Interviewer: How does a small helical protein grip a surface that mixes positively charged arginines and lysine with glutamines and nonpolar side chains? That is the problem at this site on UPF0102 protein A0129_06195, from an unclassified Limnobacter.

The target is: MAVLTEGQLAETQALRLLERHGLILVTRNHRCRCGEIDLIMAHGNTAVVVEVRLRNNSRHGSALESISTRKQARVSRCAKLWWVQQGQRKFKHLRFDVVALENGTEPQWVQNAWQISN

The starting 72-residue minibinder is: MPSLDERLKNALEVVRDMITPEQYKKLVELIEKYKGPDGKEQAIKELRKANEEIGGDDFLDVIDAAEYILFN

This is the structural model for those sequences.
Amino acid sequence: MAVLTEGQLAETQALRLLERHGLILVTRNHRCRCGEIDLIMAHGNTAVVVEVRLRNNSRHGSALESISTRKQARVSRCAKLWWVQQGQRKFKHLRFDVVALENGTEPQWVQNAWQISN
Amino acid sequence: MPSLDERLKNALEVVRDMITPEQYKKLVELIEKYKGPDGKEQAIKELRKANEEIGGDDFLDVIDAAEYILFN
Repeated sequence: MAVLTEGQLAETQALRLLERHGLILVTRNHRCRCGEIDLIMAHGNTAVVVEVRLRNNSRHGSALESISTRKQARVSRCAKLWWVQQGQRKFKHLRFDVVALENGTEPQWVQNAWQISN
Repeated sequence: MPSLDERLKNALEVVRDMITPEQYKKLVELIEKYKGPDGKEQAIKELRKANEEIGGDDFLDVIDAAEYILFN
């Protein structure tokens, strides 16, 4: 059995947090050539793309600060591909959230952390 | 459930800013060929050939998505 990384443990913790709030898992670790998505969750008619962050300190910013423009672009691009292929058949809306996990503090769940244009 | 035409129209709008204007013009032009005989396969073959000339990883991802939509 392979040892789980801190990132894999963080993703599982984020998943459990979101499930406790009533969201349902659609898929994990969806990959594209140019990007990747940690979690896609269902919240009613909304597909929620979730970026999970694990931080050991906050000198680079808190979960309330934006994900880098490059990372947002990678996640957004991959989400658009998933949406046109699969998401639009089942969901009416697409949303981007961040879940940040830091040792010794409560998880931070930022809904609508960024938006994409059409 | 949206129709194929609706899904393609929505996909074109969503992917427009992921590729260059030249690539988008080719996508719009060639995807319309799906309506002819053998059209889905022909449209995708022509898009992949265009990718050899004007493409890159982003255009290839968009072509793959279009293929998925056409055949699923």

Designer: It lays helices 1 and 4 against a largely helical patch of the target. All structures and outcomes here are computed, not measured.

Interviewer: The first step is Ala65Thr + Tyr68Ser. In binder helix 4, Ala65 rests on target Gln85, and Tyr68 on Gln85 and Gln86. What happens?

Designer: Predicted binding is about unchanged, so the start remains the current lead. Thr65 adds contact with target Leu81 and a hydrogen bond to Gln85, while Ser68 misses Gln86 and binder Asn72 loses its bond to Arg89. Gains and losses may cancel.

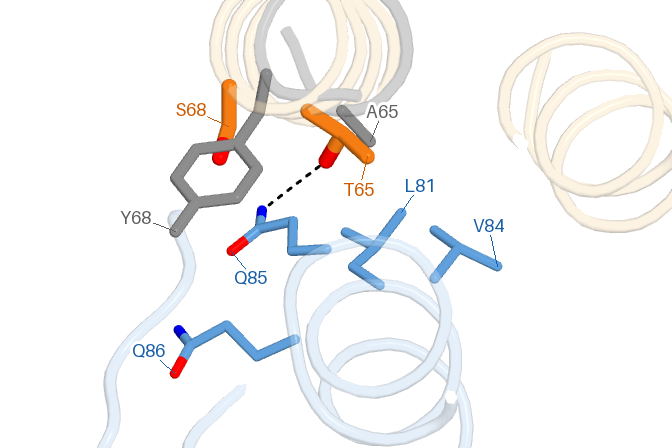
Ala65Thr + Tyr68Ser near target Leu81, Val84, Gln85 and Gln86, with old side chains gray, new ones orange and target residues blue. Throughout, dashed lines are the polar contacts of just the one model drawn; the text counts only contacts that most of the models share.

Interviewer: And Arg7Lys? Binder Arg7, in helix 1, lies against target Gln88, near the similarly charged Arg89.

Designer: That is predicted to diminish binding. Lys7 finds no stable contact. The charge is the same, so arginine's reach and flat guanidinium group probably matter.

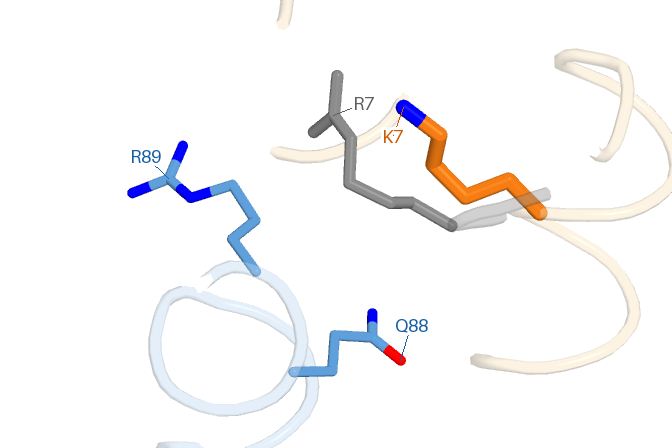
Arg7Lys with target Gln88 and Arg89.

Interviewer: Met18, also in helix 1, nestles against target Arg77, Lys80 and Leu81. What about Met18Phe?

Designer: It too is predicted to diminish binding. Phe18 touches the same residues, but binder Asp17 loses its salt bridge to Lys80. A rigid ring may fit less well than flexible methionine.

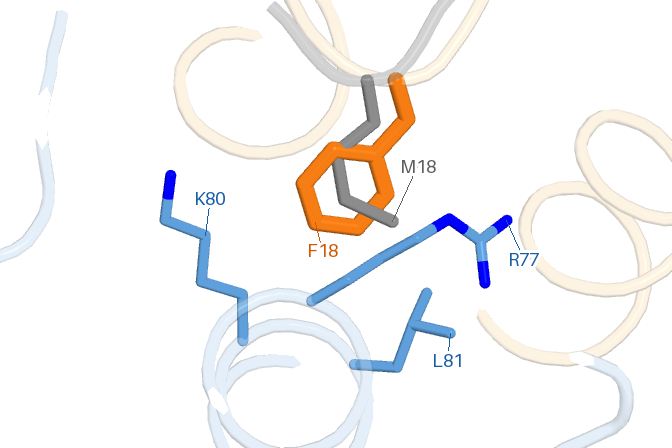
Met18Phe with target Arg77, Lys80 and Leu81.

Interviewer: And Met18Trp, against those same residues?

Designer: Tryptophan is predicted to diminish binding sharply. No reliable binding arrangement emerges, plausibly because the larger ring system lacks room.

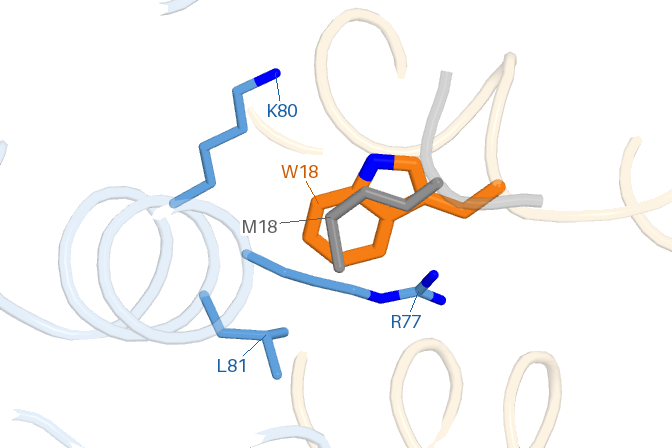
Met18Trp beside target Arg77, Lys80 and Leu81.

Interviewer: Met18Gln + Ile69His alters that position along with Ile69, which touches target Val84 from helix 4.

Designer: Together they are predicted to diminish binding greatly, leaving the binder's placement uncertain. Both make a nonpolar contact more polar, but their effects can't be separated.

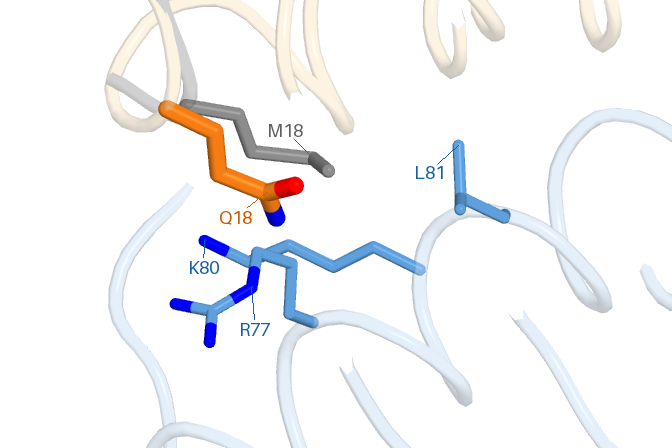
Met18Gln overlaid on the earlier design's pose, with target Arg77, Lys80 and Leu81.

Interviewer: Asn72, at the binder's C-terminus, makes a backbone hydrogen bond with target Arg89. How does Asn72Gln fare?

Designer: The change is predicted to diminish binding. Gln72 only grazes Gln85 and Arg89, and binder Arg7 leaves Gln88. The extra methylene may disturb how this end settles.

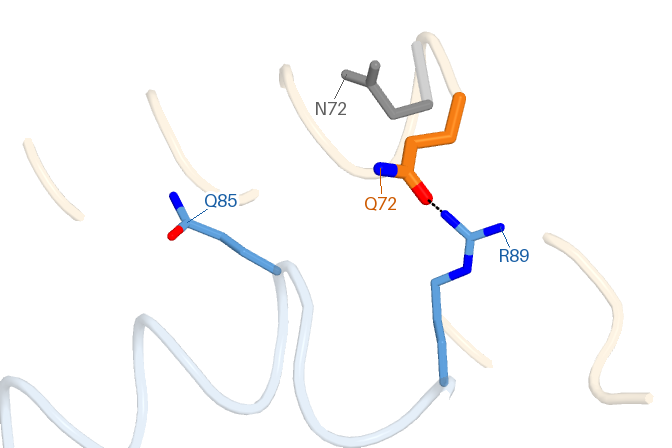
Asn72Gln with target Gln85 and Arg89.

Interviewer: At the other terminus, Met1 leans on target Arg89. What does Met1Glu do?

Designer: It is predicted to boost binding, and this becomes the current lead. Glu1 holds no steady contact at this step, so contacts don't explain the gain. Attraction to the nearby arginine is plausible, and later models do show that salt bridge.

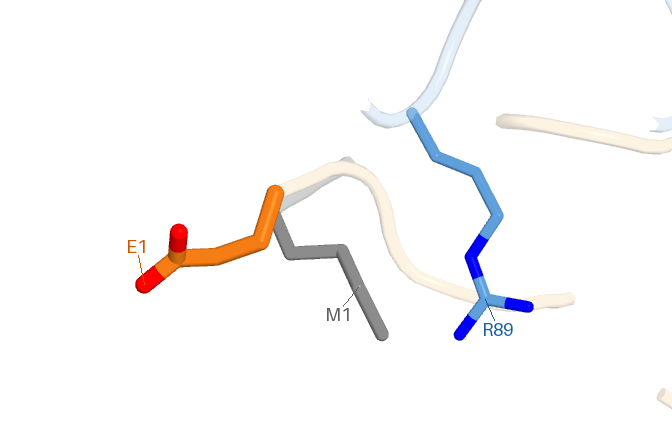
Met1Glu with target Arg89.

Interviewer: With Glu1 carried forward, what about Met18Lys, at the contact with target Arg77, Lys80 and Leu81?

Designer: Lysine is predicted to diminish binding severely, and the complex has no dependable model. Though flexible like methionine, it brings positive charge to two positive neighbors, which probably repel it.

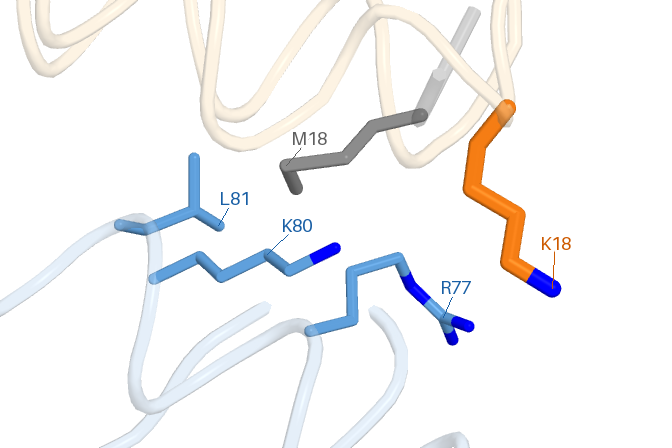
Met18Lys overlaid on the earlier design's pose, with target Arg77, Lys80 and Leu81.

Interviewer: Next is Ala65Tyr + Ile69Lys, where the binder meets target Gln85 and Val84, respectively.

Designer: The pair is predicted to diminish binding greatly, with no clear docking position. Tyrosine could crowd the interface, or lysine could spoil a nonpolar contact.

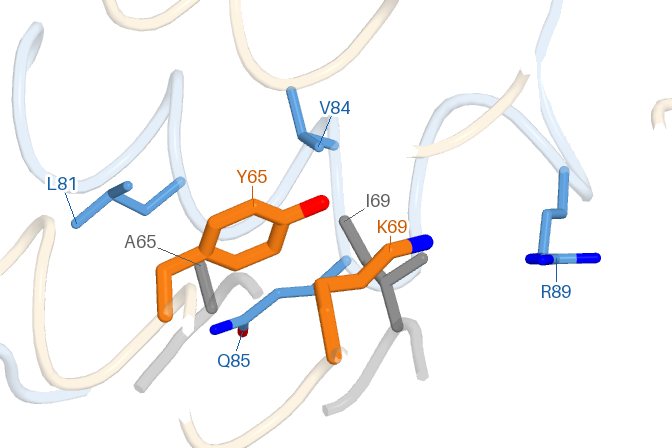
Ala65Tyr + Ile69Lys near target Leu81, Val84, Gln85 and Arg89.

Interviewer: Ala11, in helix 1, also touches target Val84. What of Ala11Trp?

Designer: It is predicted to diminish binding. Trp11 still meets Val84, and binder Asp61 gains a hydrogen bond to the target's Cys34 backbone, but Arg7 loses the backbone hydrogen bond it makes with Gln88 in the current lead. The bulk may displace helix 1.

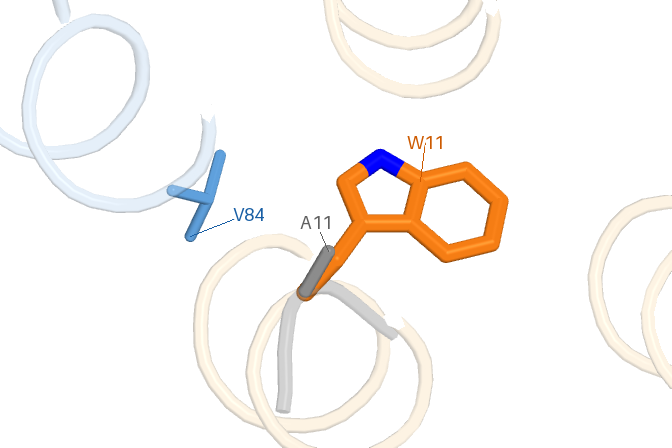
Ala11Trp with target Val84.

Interviewer: And Val62Tyr + Asp64His? In helix 4, Val62 just brushes target Leu81, and Asp64 forms a salt bridge with Arg33.

Designer: That combination is predicted to diminish binding sharply, and no trustworthy arrangement remains. Crowding by either ring, or the lost charge, could contribute.

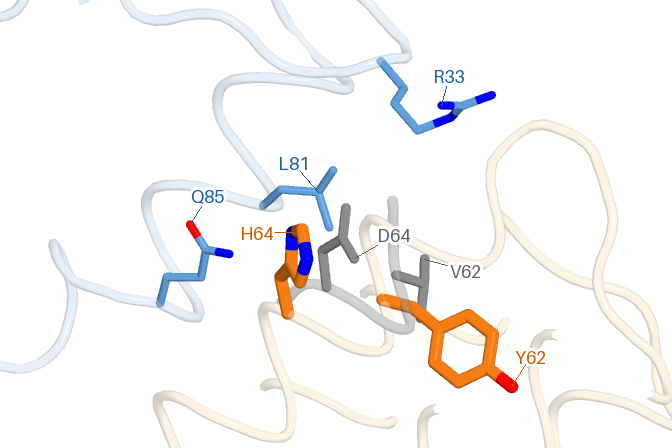
Val62Tyr + Asp64His near target Arg33, Leu81 and Gln85.

Interviewer: Asn10Asp + Met18Phe revisits the methionine's contact and replaces a helix 1 residue that hydrogen-bonds to target Gln88.

Designer: These are predicted to diminish binding. Asp10 hardly reaches Gln88, and binder Arg7 loses its hold there. Phe18 keeps methionine's partners and adds a backbone hydrogen bond with Arg77. Since Phe18 was unfavorable alone, Asp10's share is unclear.

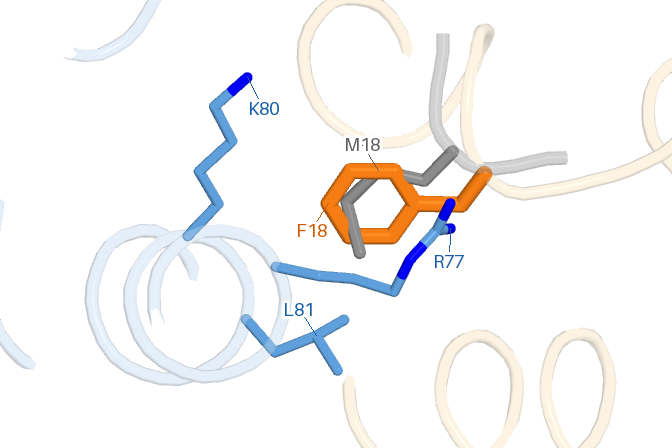
Met18Phe with target Arg77, Lys80 and Leu81.

Interviewer: What about Arg7Lys in the current lead, where Arg7 rests on target Gln88 and Arg89 besides making that backbone bond?

Designer: Again, lysine is predicted to diminish binding. It keeps only the unfavorable closeness to Arg89's charge, and binder Asn10 loses its bond to Gln88. Arginine seems to steady this whole corner.

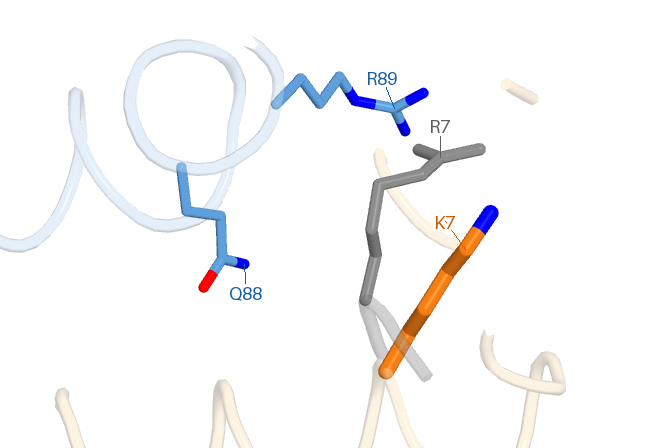
Arg7Lys beside target Gln88 and Arg89.

Interviewer: Now Glu41Lys + Asp64Gln. Glu41, in helix 3, has no lasting target contact, while Asp64 pairs with target Arg33.

Designer: The pair is predicted to boost binding, and both changes join the current lead. Lys41 makes no steady contact and Gln64 only skims Gln85. Binder Leu60 leaves Arg33, but Asp58 gains a salt bridge to it. That new pairing may help, though neither change can be credited alone.

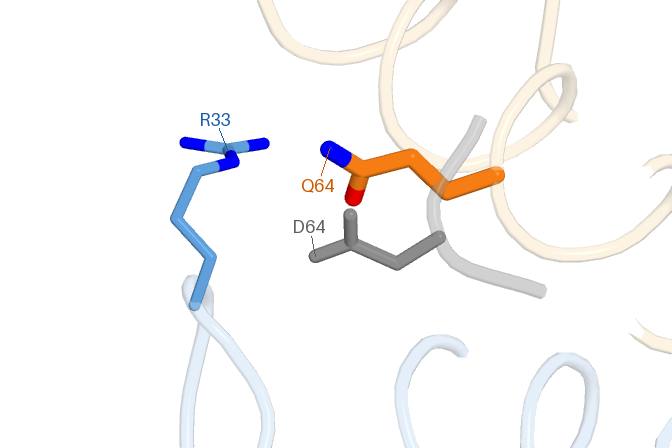
Asp64Gln with target Arg33.

Interviewer: How about Ala11Ile + Asp58Gln? Ala11 touches target Val84, and Asp58, in helix 4, now bridges Arg33 and Arg77.

Designer: They are predicted to diminish binding greatly. Ile11 still touches Val84, but neutral Gln58 keeps only a hydrogen bond to Arg77, and binder Arg7 loses Gln88. Both the missing charge and the added bulk may cost something.

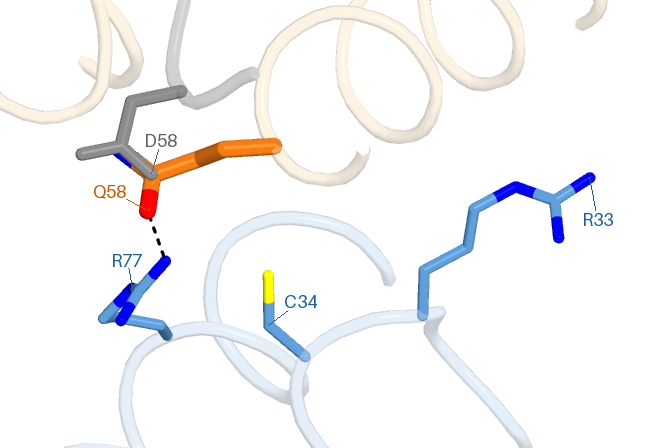
Asp58Gln with target Arg33, Cys34 and Arg77.

Interviewer: Tyr24His + Ile44Leu alters helices 2 and 3, where neither residue steadily touches the target.

Designer: Predicted binding stays about level, and the current lead stands. The replacements make no steady contacts either, which probably explains it.

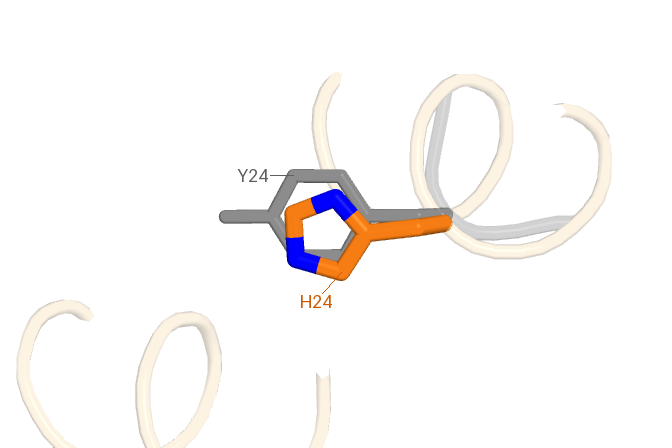
Tyr24His, with no target residue close enough to draw.

Interviewer: And Glu1Val + Asp61Gln? Glu1 now forms a salt bridge with target Arg89. Asp61, in helix 4, does so with Arg33 and Arg77, and also touches Leu81.

Designer: This is predicted to diminish binding sharply. Val1 rests on Arg89, and Gln61 touches Arg33, Cys34 and Leu81, hydrogen-bonding to the Cys34 backbone. But both residues' salt bridges vanish, as does binder Asp58's to Arg33. Neutral contacts apparently cannot replace them.

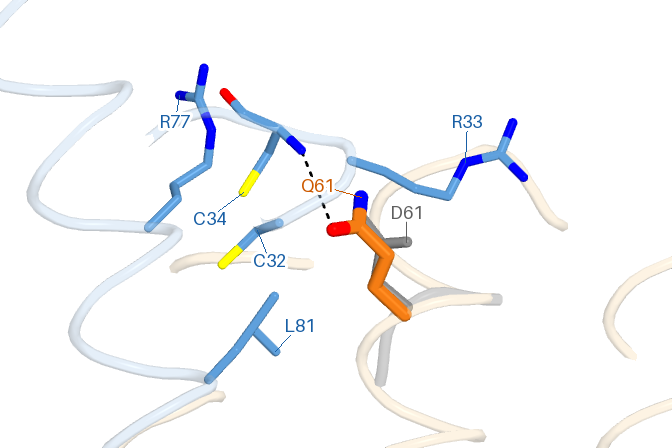
Asp61Gln with target Cys32, Arg33, Cys34, Arg77 and Leu81.

Interviewer: Which design comes out best?

Designer: The one carrying Met1Glu + Glu41Lys + Asp64Gln. It has a confidently modelled interface and is predicted to bind far better than the start.

Its sequence is: EPSLDERLKNALEVVRDMITPEQYKKLVELIEKYKGPDGKKQAIKELRKANEEIGGDDFLDVIQAAEYILFN

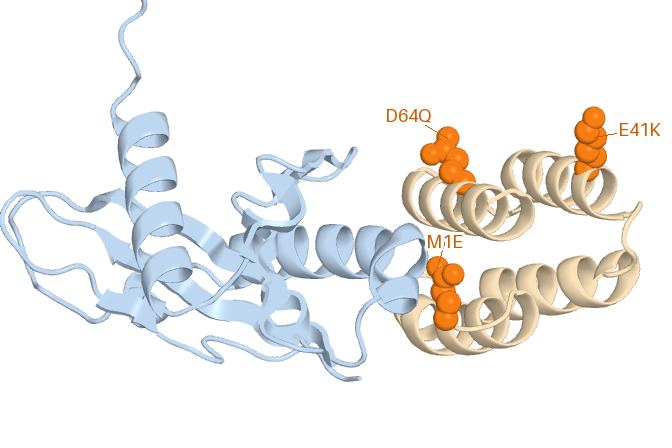
The final complex, with the target pale blue, the binder pale orange and side chains that differ from the start as orange spheres.

Interviewer: So what does this target want from a binder?

Designer: The predictions favor well-placed acids around a snug nonpolar center. Binder Asp58 and Asp61 engage target Arg33 and Arg77, Asp17 meets Lys80, and Glu1 meets Arg89. Position 64 can do without its acid, at least alongside Lys41.

In the center, they favor flexible, uncharged Met18 against Leu81 and its basic neighbors, with small Ala11 and nonpolar Val14 and Ile69 around Val84. At the edge, Arg7 and Asn10 hold Gln88, and Asn72 holds Arg89.

They disfavor rings or positive charge at 18, bulk at 11, lysine at 7 and glutamine at 72. On evidence from paired changes only, they also warn against neutralizing 58 or 61, making 69 polar, or putting tyrosine at 62 or 65.